# Nanobody recognition of an HTH arsR-type domain-containing protein

Target, an HTH arsR-type domain-containing protein: MSIMQIASALSSETRLKLIRIISNNQLSAVEAFKIYNKTYNEKKHRETIYRELEILVKSNILNKSYLKNKKKIVYELVSEKIIFDLLKNQIEFKKR

Starting nanobody, numbered sequentially along the chain: EVQLVESGGGLVQAGGSLRLSCVASGITISGNVLAWYRQPPGNERDWVATINDGGASYADSVKGRFTVSRDNAKNTLYLQMNSLEPEDTATYYCWDVDADIWGQGTLVTVSS

The predicted pose of the binder on its target:
Amino acid sequence: MSIMQIASALSSETRLKLIRIISNNQLSAVEAFKIYNKTYNEKKHRETIYRELEILVKSNILNKSYLKNKKKIVYELVSEKIIFDLLKNQIEFKKR
Amino acid sequence: EVQLVESGGGLVQAGGSLRLSCVASGITISGNVLAWYRQPPGNERDWVATINDGGASYADSVKGRFTVSRDNAKNTLYLQMNSLEPEDTATYYCWDVDADIWGQGTLVTVSS
């Protein structure tokens, strides 16, 4: 995963807002969509929110998993912090 | 009938504490995503906190001062508010995000 790919995924106000809504929770796309529109008083389409979440999954900012006991797919944050070492061209996802 | 009922709002001096309750009837909140929002006078409704089985999330303005929790046996959601500031003055609403049910709100007024 390159610095450019991650920076591109984070270069969206909508995606940054979704990251904050998810925080330390596990949310389905529908739950994230409802909270997003209520929180920011916006009228995004459900499909738009789903597409933005999938971009974050593809860039390894979010993880997507199936919760058997809830019978739903949820999104969760992979790491709270991403460290960019510009001189070494390295990315570190901080654990814990 | 399905409803959420907030209580615990009132007048408190800055630096004080309040505990809000949101009691659900006609639905079970266990397993659902629940949230607190607040609406300051003359302003839009703001997100305060979200809780599910995996954890809780907070708006930056309340982190470290507010704690969301729930008691599944009592079918009740709580918001513990400490170190209250005048800027916390608002009507506080609970929301069951999965059921899409809102409470009526409880007014919190923080005086200087």

Binding was never measured; all structures and effects described here are computational predictions.

## CDR2 and the target's loops

The first step combined the nanobody mutations G31D in CDR1 and D53R in CDR2, and was predicted to destabilize the complex. In the parent sequence, G31 had grazed target K70 while D53 formed a salt bridge with it. The variant could not be placed reliably. Facing a lysine with arginine instead of aspartate plausibly hurt, although the effects of the two mutations could not be separated. Neither was kept.

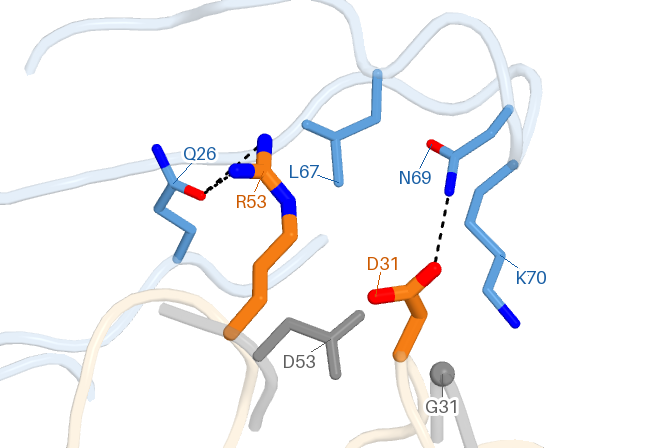
G31D and D53R near target Q26, L67, N69 and K70, with old side chains in gray, new ones in orange and target residues in blue. Only one of the repeated predictions is pictured each time, with dashes for its possible hydrogen bonds; the text goes by what most predictions agree on, which may be fewer bonds.

A56S, in CDR2, was predicted to be tolerated, with little change in rank. Alanine had lightly touched target N24 and N25, whereas serine made a backbone hydrogen bond to N25. Binder G31 also gained a backbone bond to target K70, but binder S57 lost its bond to the target's N24 backbone. These changes may have cancelled, and A56 stayed.

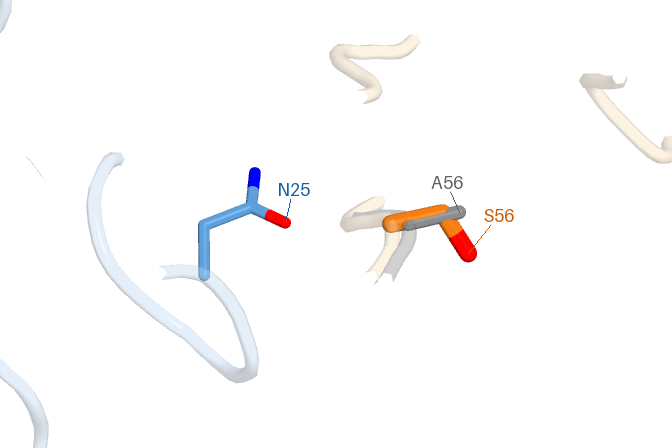
A56S beside target N25.

The neighboring mutation S57D ranked lower and was dropped. Serine had hydrogen-bonded to target N25 and the backbone of N24; with aspartate, no dependable binding mode emerged. A larger, charged group may have been hard to accommodate so close to the target's main chain.

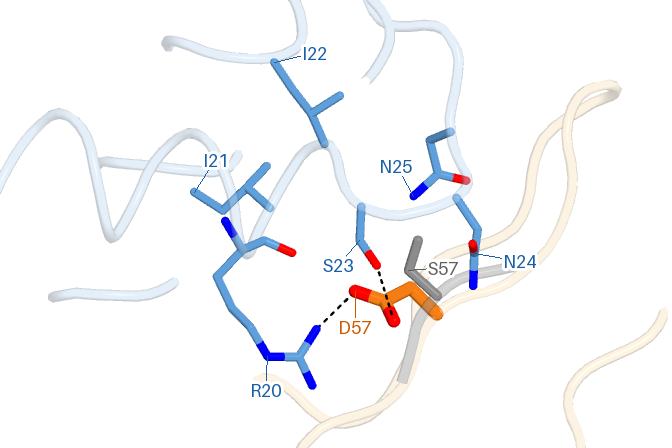
S57D alongside target R20 through N25.

## CDR1 and the surface around target L27 and E31

Pairing V33I in CDR1 with N52Y in CDR2 was predicted to be severely damaging. V33 had rested against target L27 and E31, while N52 lay against target N25 and hydrogen-bonded to the Q26 backbone. Both replacements added bulk, and the variant's position became uncertain. Crowding at either site could have been responsible, and both mutations were discarded.

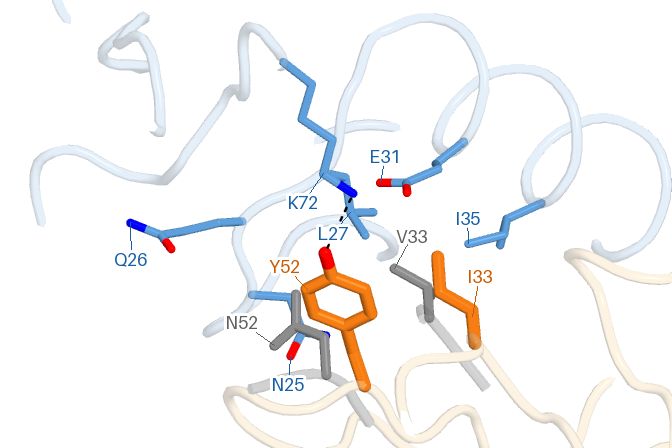
V33I and N52Y with target N25, Q26, L27, E31, I35 and K72.

On its own, V33Y ranked far below the parent sequence. Valine's contacts with target L27 and E31 gave way to an unresolved interface, suggesting that this site had no room for an aromatic ring.

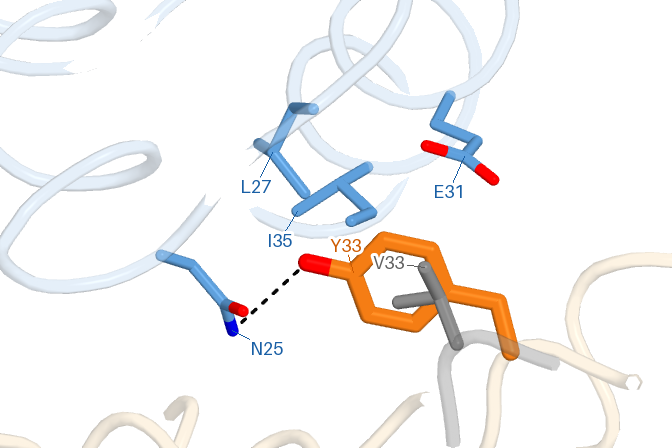
V33Y near target N25, L27, E31 and I35.

V33T was predicted to stabilize the complex. Threonine is about the size of valine but replaces a methyl group with a hydroxyl. It gave up the contact with target L27, stayed against target E31 and added a hydrogen bond to it, probably a better match for a carboxylate. CDR2 adjusted too: G55 gained a backbone bond to target N25, N52 no longer leaned on that residue, and S57 lost its bonds to target N24 and N25. V33T entered the parent sequence.

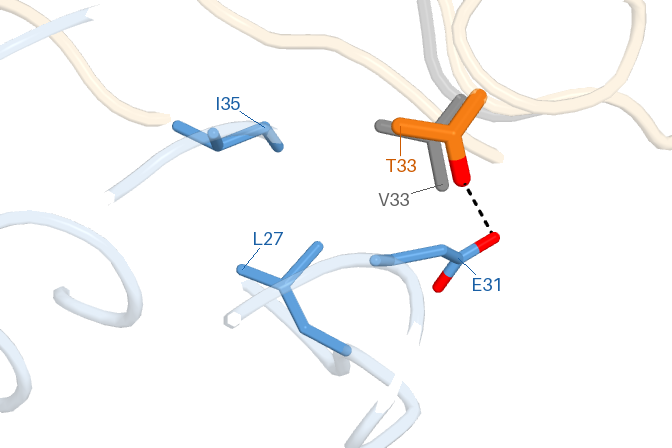
V33T with target L27, E31 and I35.

## The CDR loops along target I21 to I35

In the next step, S57E was predicted to destabilize the complex strongly. S57 in the updated parent hydrogen-bonded to the backbone of target I21, and glutamate left no credible arrangement of the two proteins. As with aspartate, extra size and charge seemed ill suited to this spot.

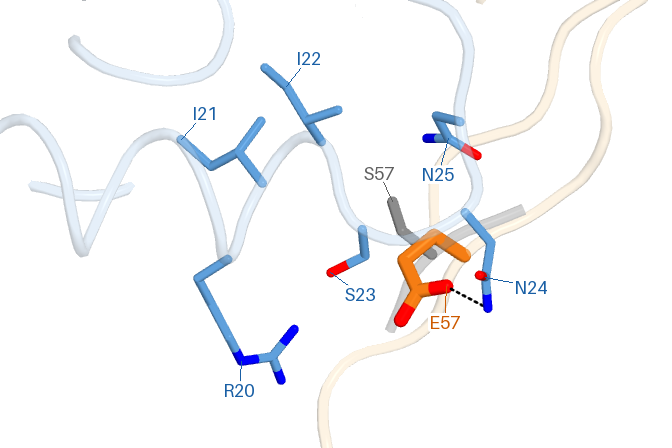
S57E alongside target R20 through N25.

D98N, in CDR3, was predicted to be advantageous. Aspartate had held a negative charge close to target E31, itself negative. Asparagine, similar in shape but neutral, hydrogen-bonded to E31 instead. Turning a repulsion into an attraction was the likely benefit, and D98N joined V33T in the parent sequence.

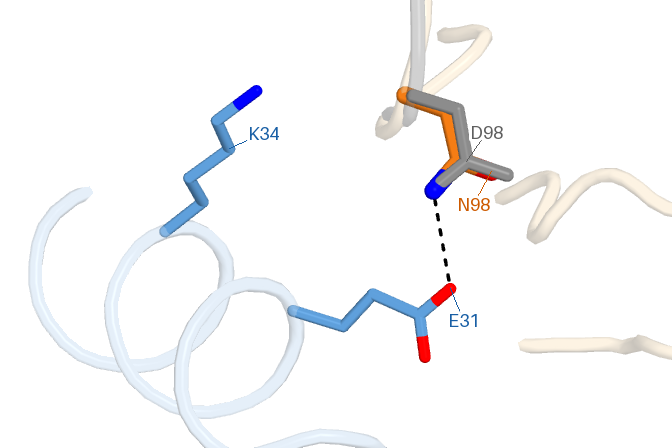
D98N near target E31 and K34.

With N52H, the design ranked much lower. The amide-bearing N52 had hydrogen-bonded to the backbone of target Q26, and the histidine variant found no well-defined placement. Histidine can also donate hydrogen bonds, but its ring may have been too bulky or wrongly angled for this one.

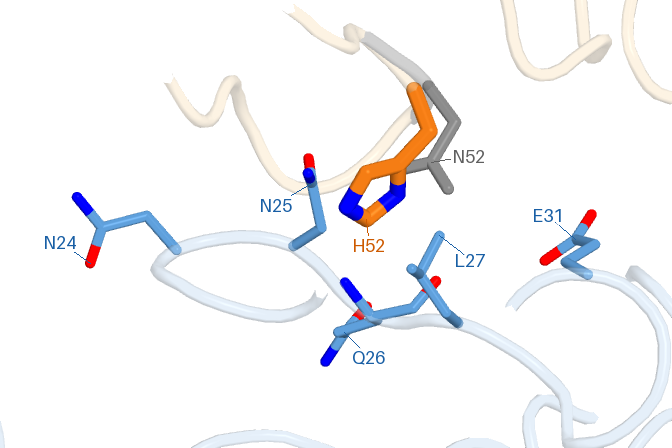
N52H near target N24 through L27 and E31.

G31N and T33I, introduced together in CDR1, were predicted to be highly damaging. N31 hydrogen-bonded to target K70, which glycine had only brushed. I33 sat against target L27 and E31 but could not reproduce threonine's hydrogen bond to E31. Elsewhere, binder N52 and S57 regained contact with target N25, while G55 lost its bond to it and framework W47 lost contact with target I21. Removing the hydroxyl was a plausible cause, though neither mutation was tested alone. Both were rejected despite the new bonds to K70.

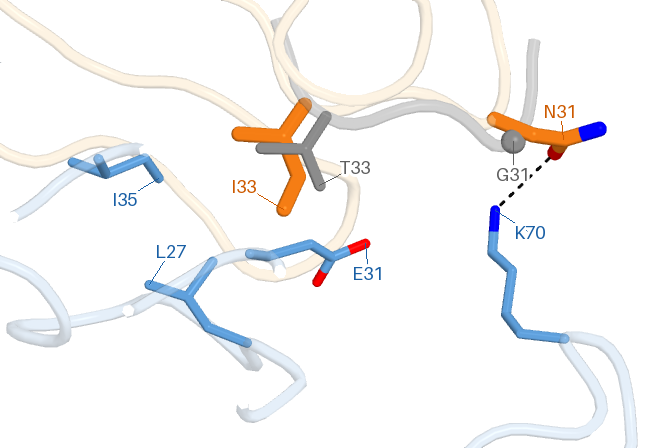
G31N and T33I with target L27, E31, I35 and K70.

## CDR3 and the helix bearing target E31 and K34

N98K was predicted to destabilize the complex severely. Lysine might have seemed a natural partner for target E31, yet exchanging the hydrogen-bonded asparagine for it left the binding mode undetermined. Its length may have been excessive, or its charge may have conflicted with nearby target K34.

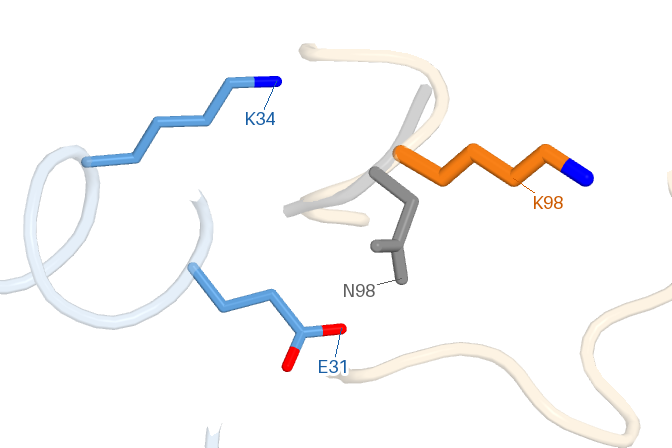
N98K near target E31 and K34, with the variant superimposed on the parent's pose.

V97Y also fell far in rank. Valine had nestled against target K34 and I35 and made a backbone hydrogen bond to K34. No trustworthy complex was obtained with tyrosine, whose ring may have pushed CDR3 away from the helix.

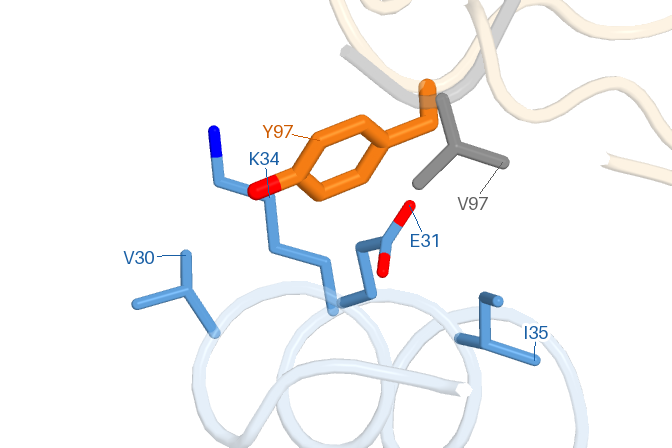
V97Y with target V30, E31, K34 and I35.

The mutation N98Q was predicted to be very damaging. Glutamine hydrogen-bonded to target E31 just as asparagine had, so the contacts did not explain the result. Together with the lysine variant, it hinted that position 98 needed a short side chain, and N98 was retained.

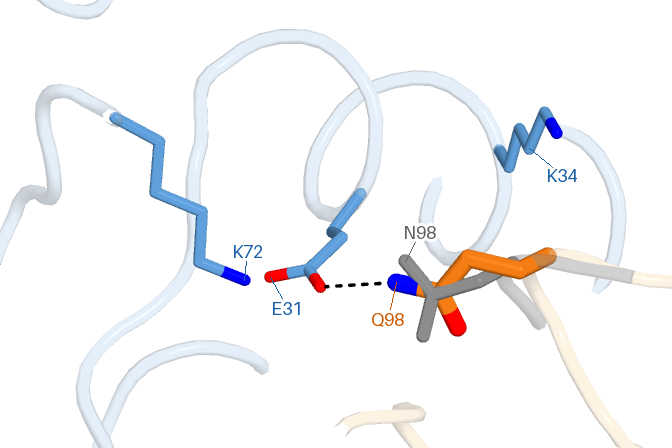
N98Q near target E31, K34 and K72.

## CDR2 at target K70 and the R20 to N25 segment

D53R, now tested singly, ranked below the parent sequence. Aspartate's salt bridge to target K70 disappeared, and arginine only skimmed target N69 and K70. This supported the inference that an acidic partner suited the lysine, and that D53R had contributed to the decline in the first step.

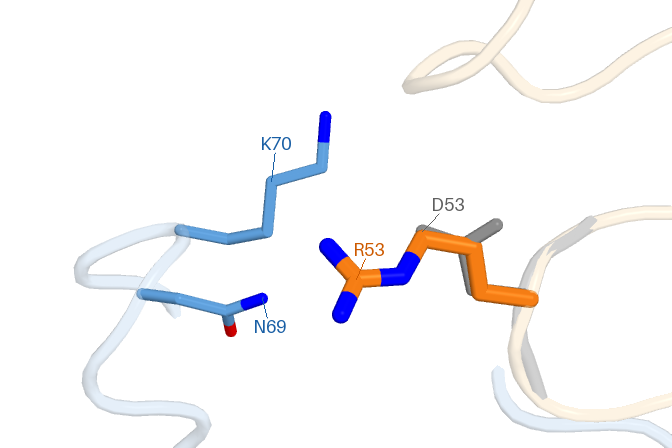
D53R near target N69 and K70.

Combining D53A with S57L was predicted to destabilize the complex greatly. These mutations removed both the carboxylate that paired with target K70 and the hydroxyl that bonded to the target's I21 backbone, and the variant could not be positioned with any certainty. The lost salt bridge, leucine's bulk or both could have been responsible.

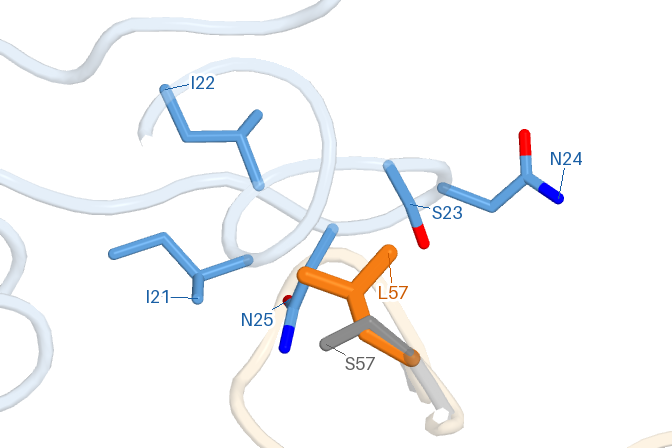
S57L alongside target I21 through N25, with the variant superimposed on the parent's pose.

S57W likewise ranked far lower. Replacing the serine bonded to target I21 with the largest side chain yielded no convincing complex. Since neutral tryptophan had fared poorly along with both acids, size appeared to be the shared problem.

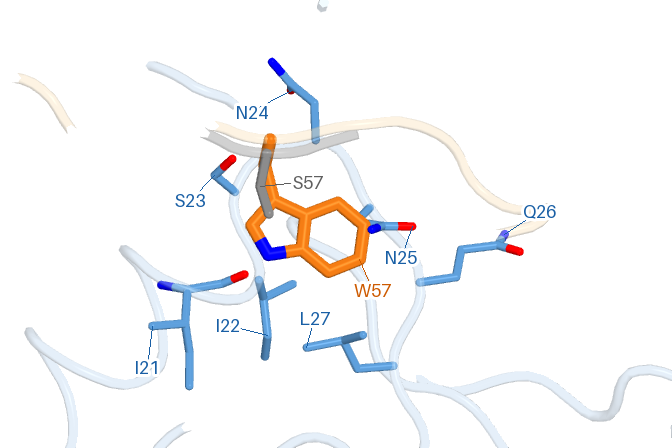
S57W alongside target I21 through L27, with the variant superimposed on the parent's pose.

I51K together with S57A was predicted to stabilize the complex. K51 made only slight contact with target N25, as isoleucine had. A57 gave up serine's hydrogen bond to target I21 and lay lightly against target R20, I21, I22, S23 and N25. A smaller residue may have let CDR2 settle more comfortably, but the contacts offered no clear explanation and neither mutation could be credited alone. Both were carried into the parent sequence.

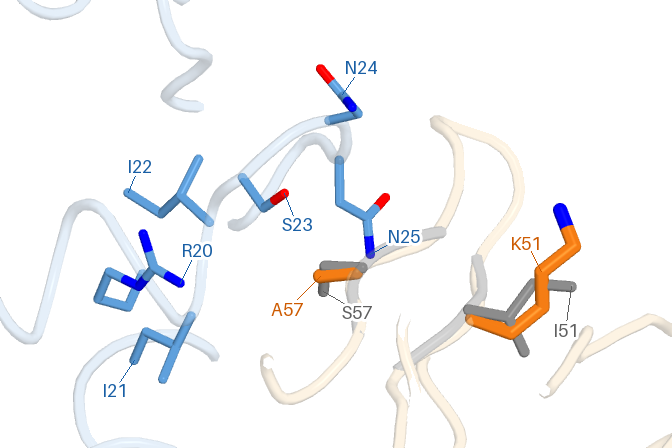
I51K and S57A with target R20 through N25.

## The edge of CDR3

A99V was predicted to be neutral. Neither alanine nor valine made persistent contact with the target, consistent with a position outside the binding surface. The parent sequence kept A99.

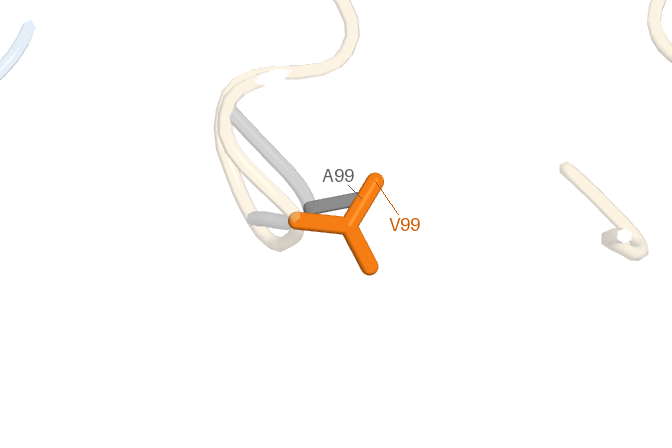
A99V, with no target residue near enough to be shown.

## The complex and the target's preferences

The best design carried V33T, I51K, S57A and D98N. It ranked far higher than the starting nanobody, and its interface was predicted with confidence.

Final nanobody: EVQLVESGGGLVQAGGSLRLSCVASGITISGNTLAWYRQPPGNERDWVATKNDGGAAYADSVKGRFTVSRDNAKNTLYLQMNSLEPEDTATYYCWDVNADIWGQGTLVTVSS

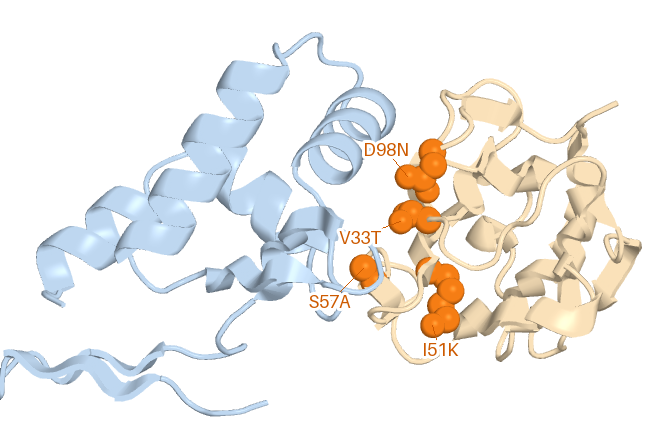
The whole final complex, with the target in pale blue, the binder in pale orange and side chains that differ from the start as orange spheres.

The predictions favored short, neutral hydrogen-bonding partners for target E31: threonine at binder position 33 and asparagine at 98. Along the same helix, binder V97 and W95 covered target K34 and I35, while W95, Y37 and W102 lay against target K38. Binder Y37 also hydrogen-bonded to target T39, and W47 contacted target I21 and T39. These aromatic residues were never mutated, so their importance was inferred from contacts alone.

Against the target's loops, the predictions favored a compact CDR2, with N52 bonded to the target's Q26 backbone, the G55 backbone bonded to target N25, and an acidic residue at 53 for target K70. Binder position 57 suited serine or, in combination with K51, alanine. Further, untested framework contacts linked E44 to target N41 and D60 to target R20, although binder K63 remained near the like charge of R20.

The changes to avoid, according to the predictions, were added bulk at binder positions 33, 52, 57 and 97, an acidic or long side chain at 98, and arginine facing target K70. Overall, the modelled interface favored matching the target's polar groups with side chains no larger than the original ones at its close contacts.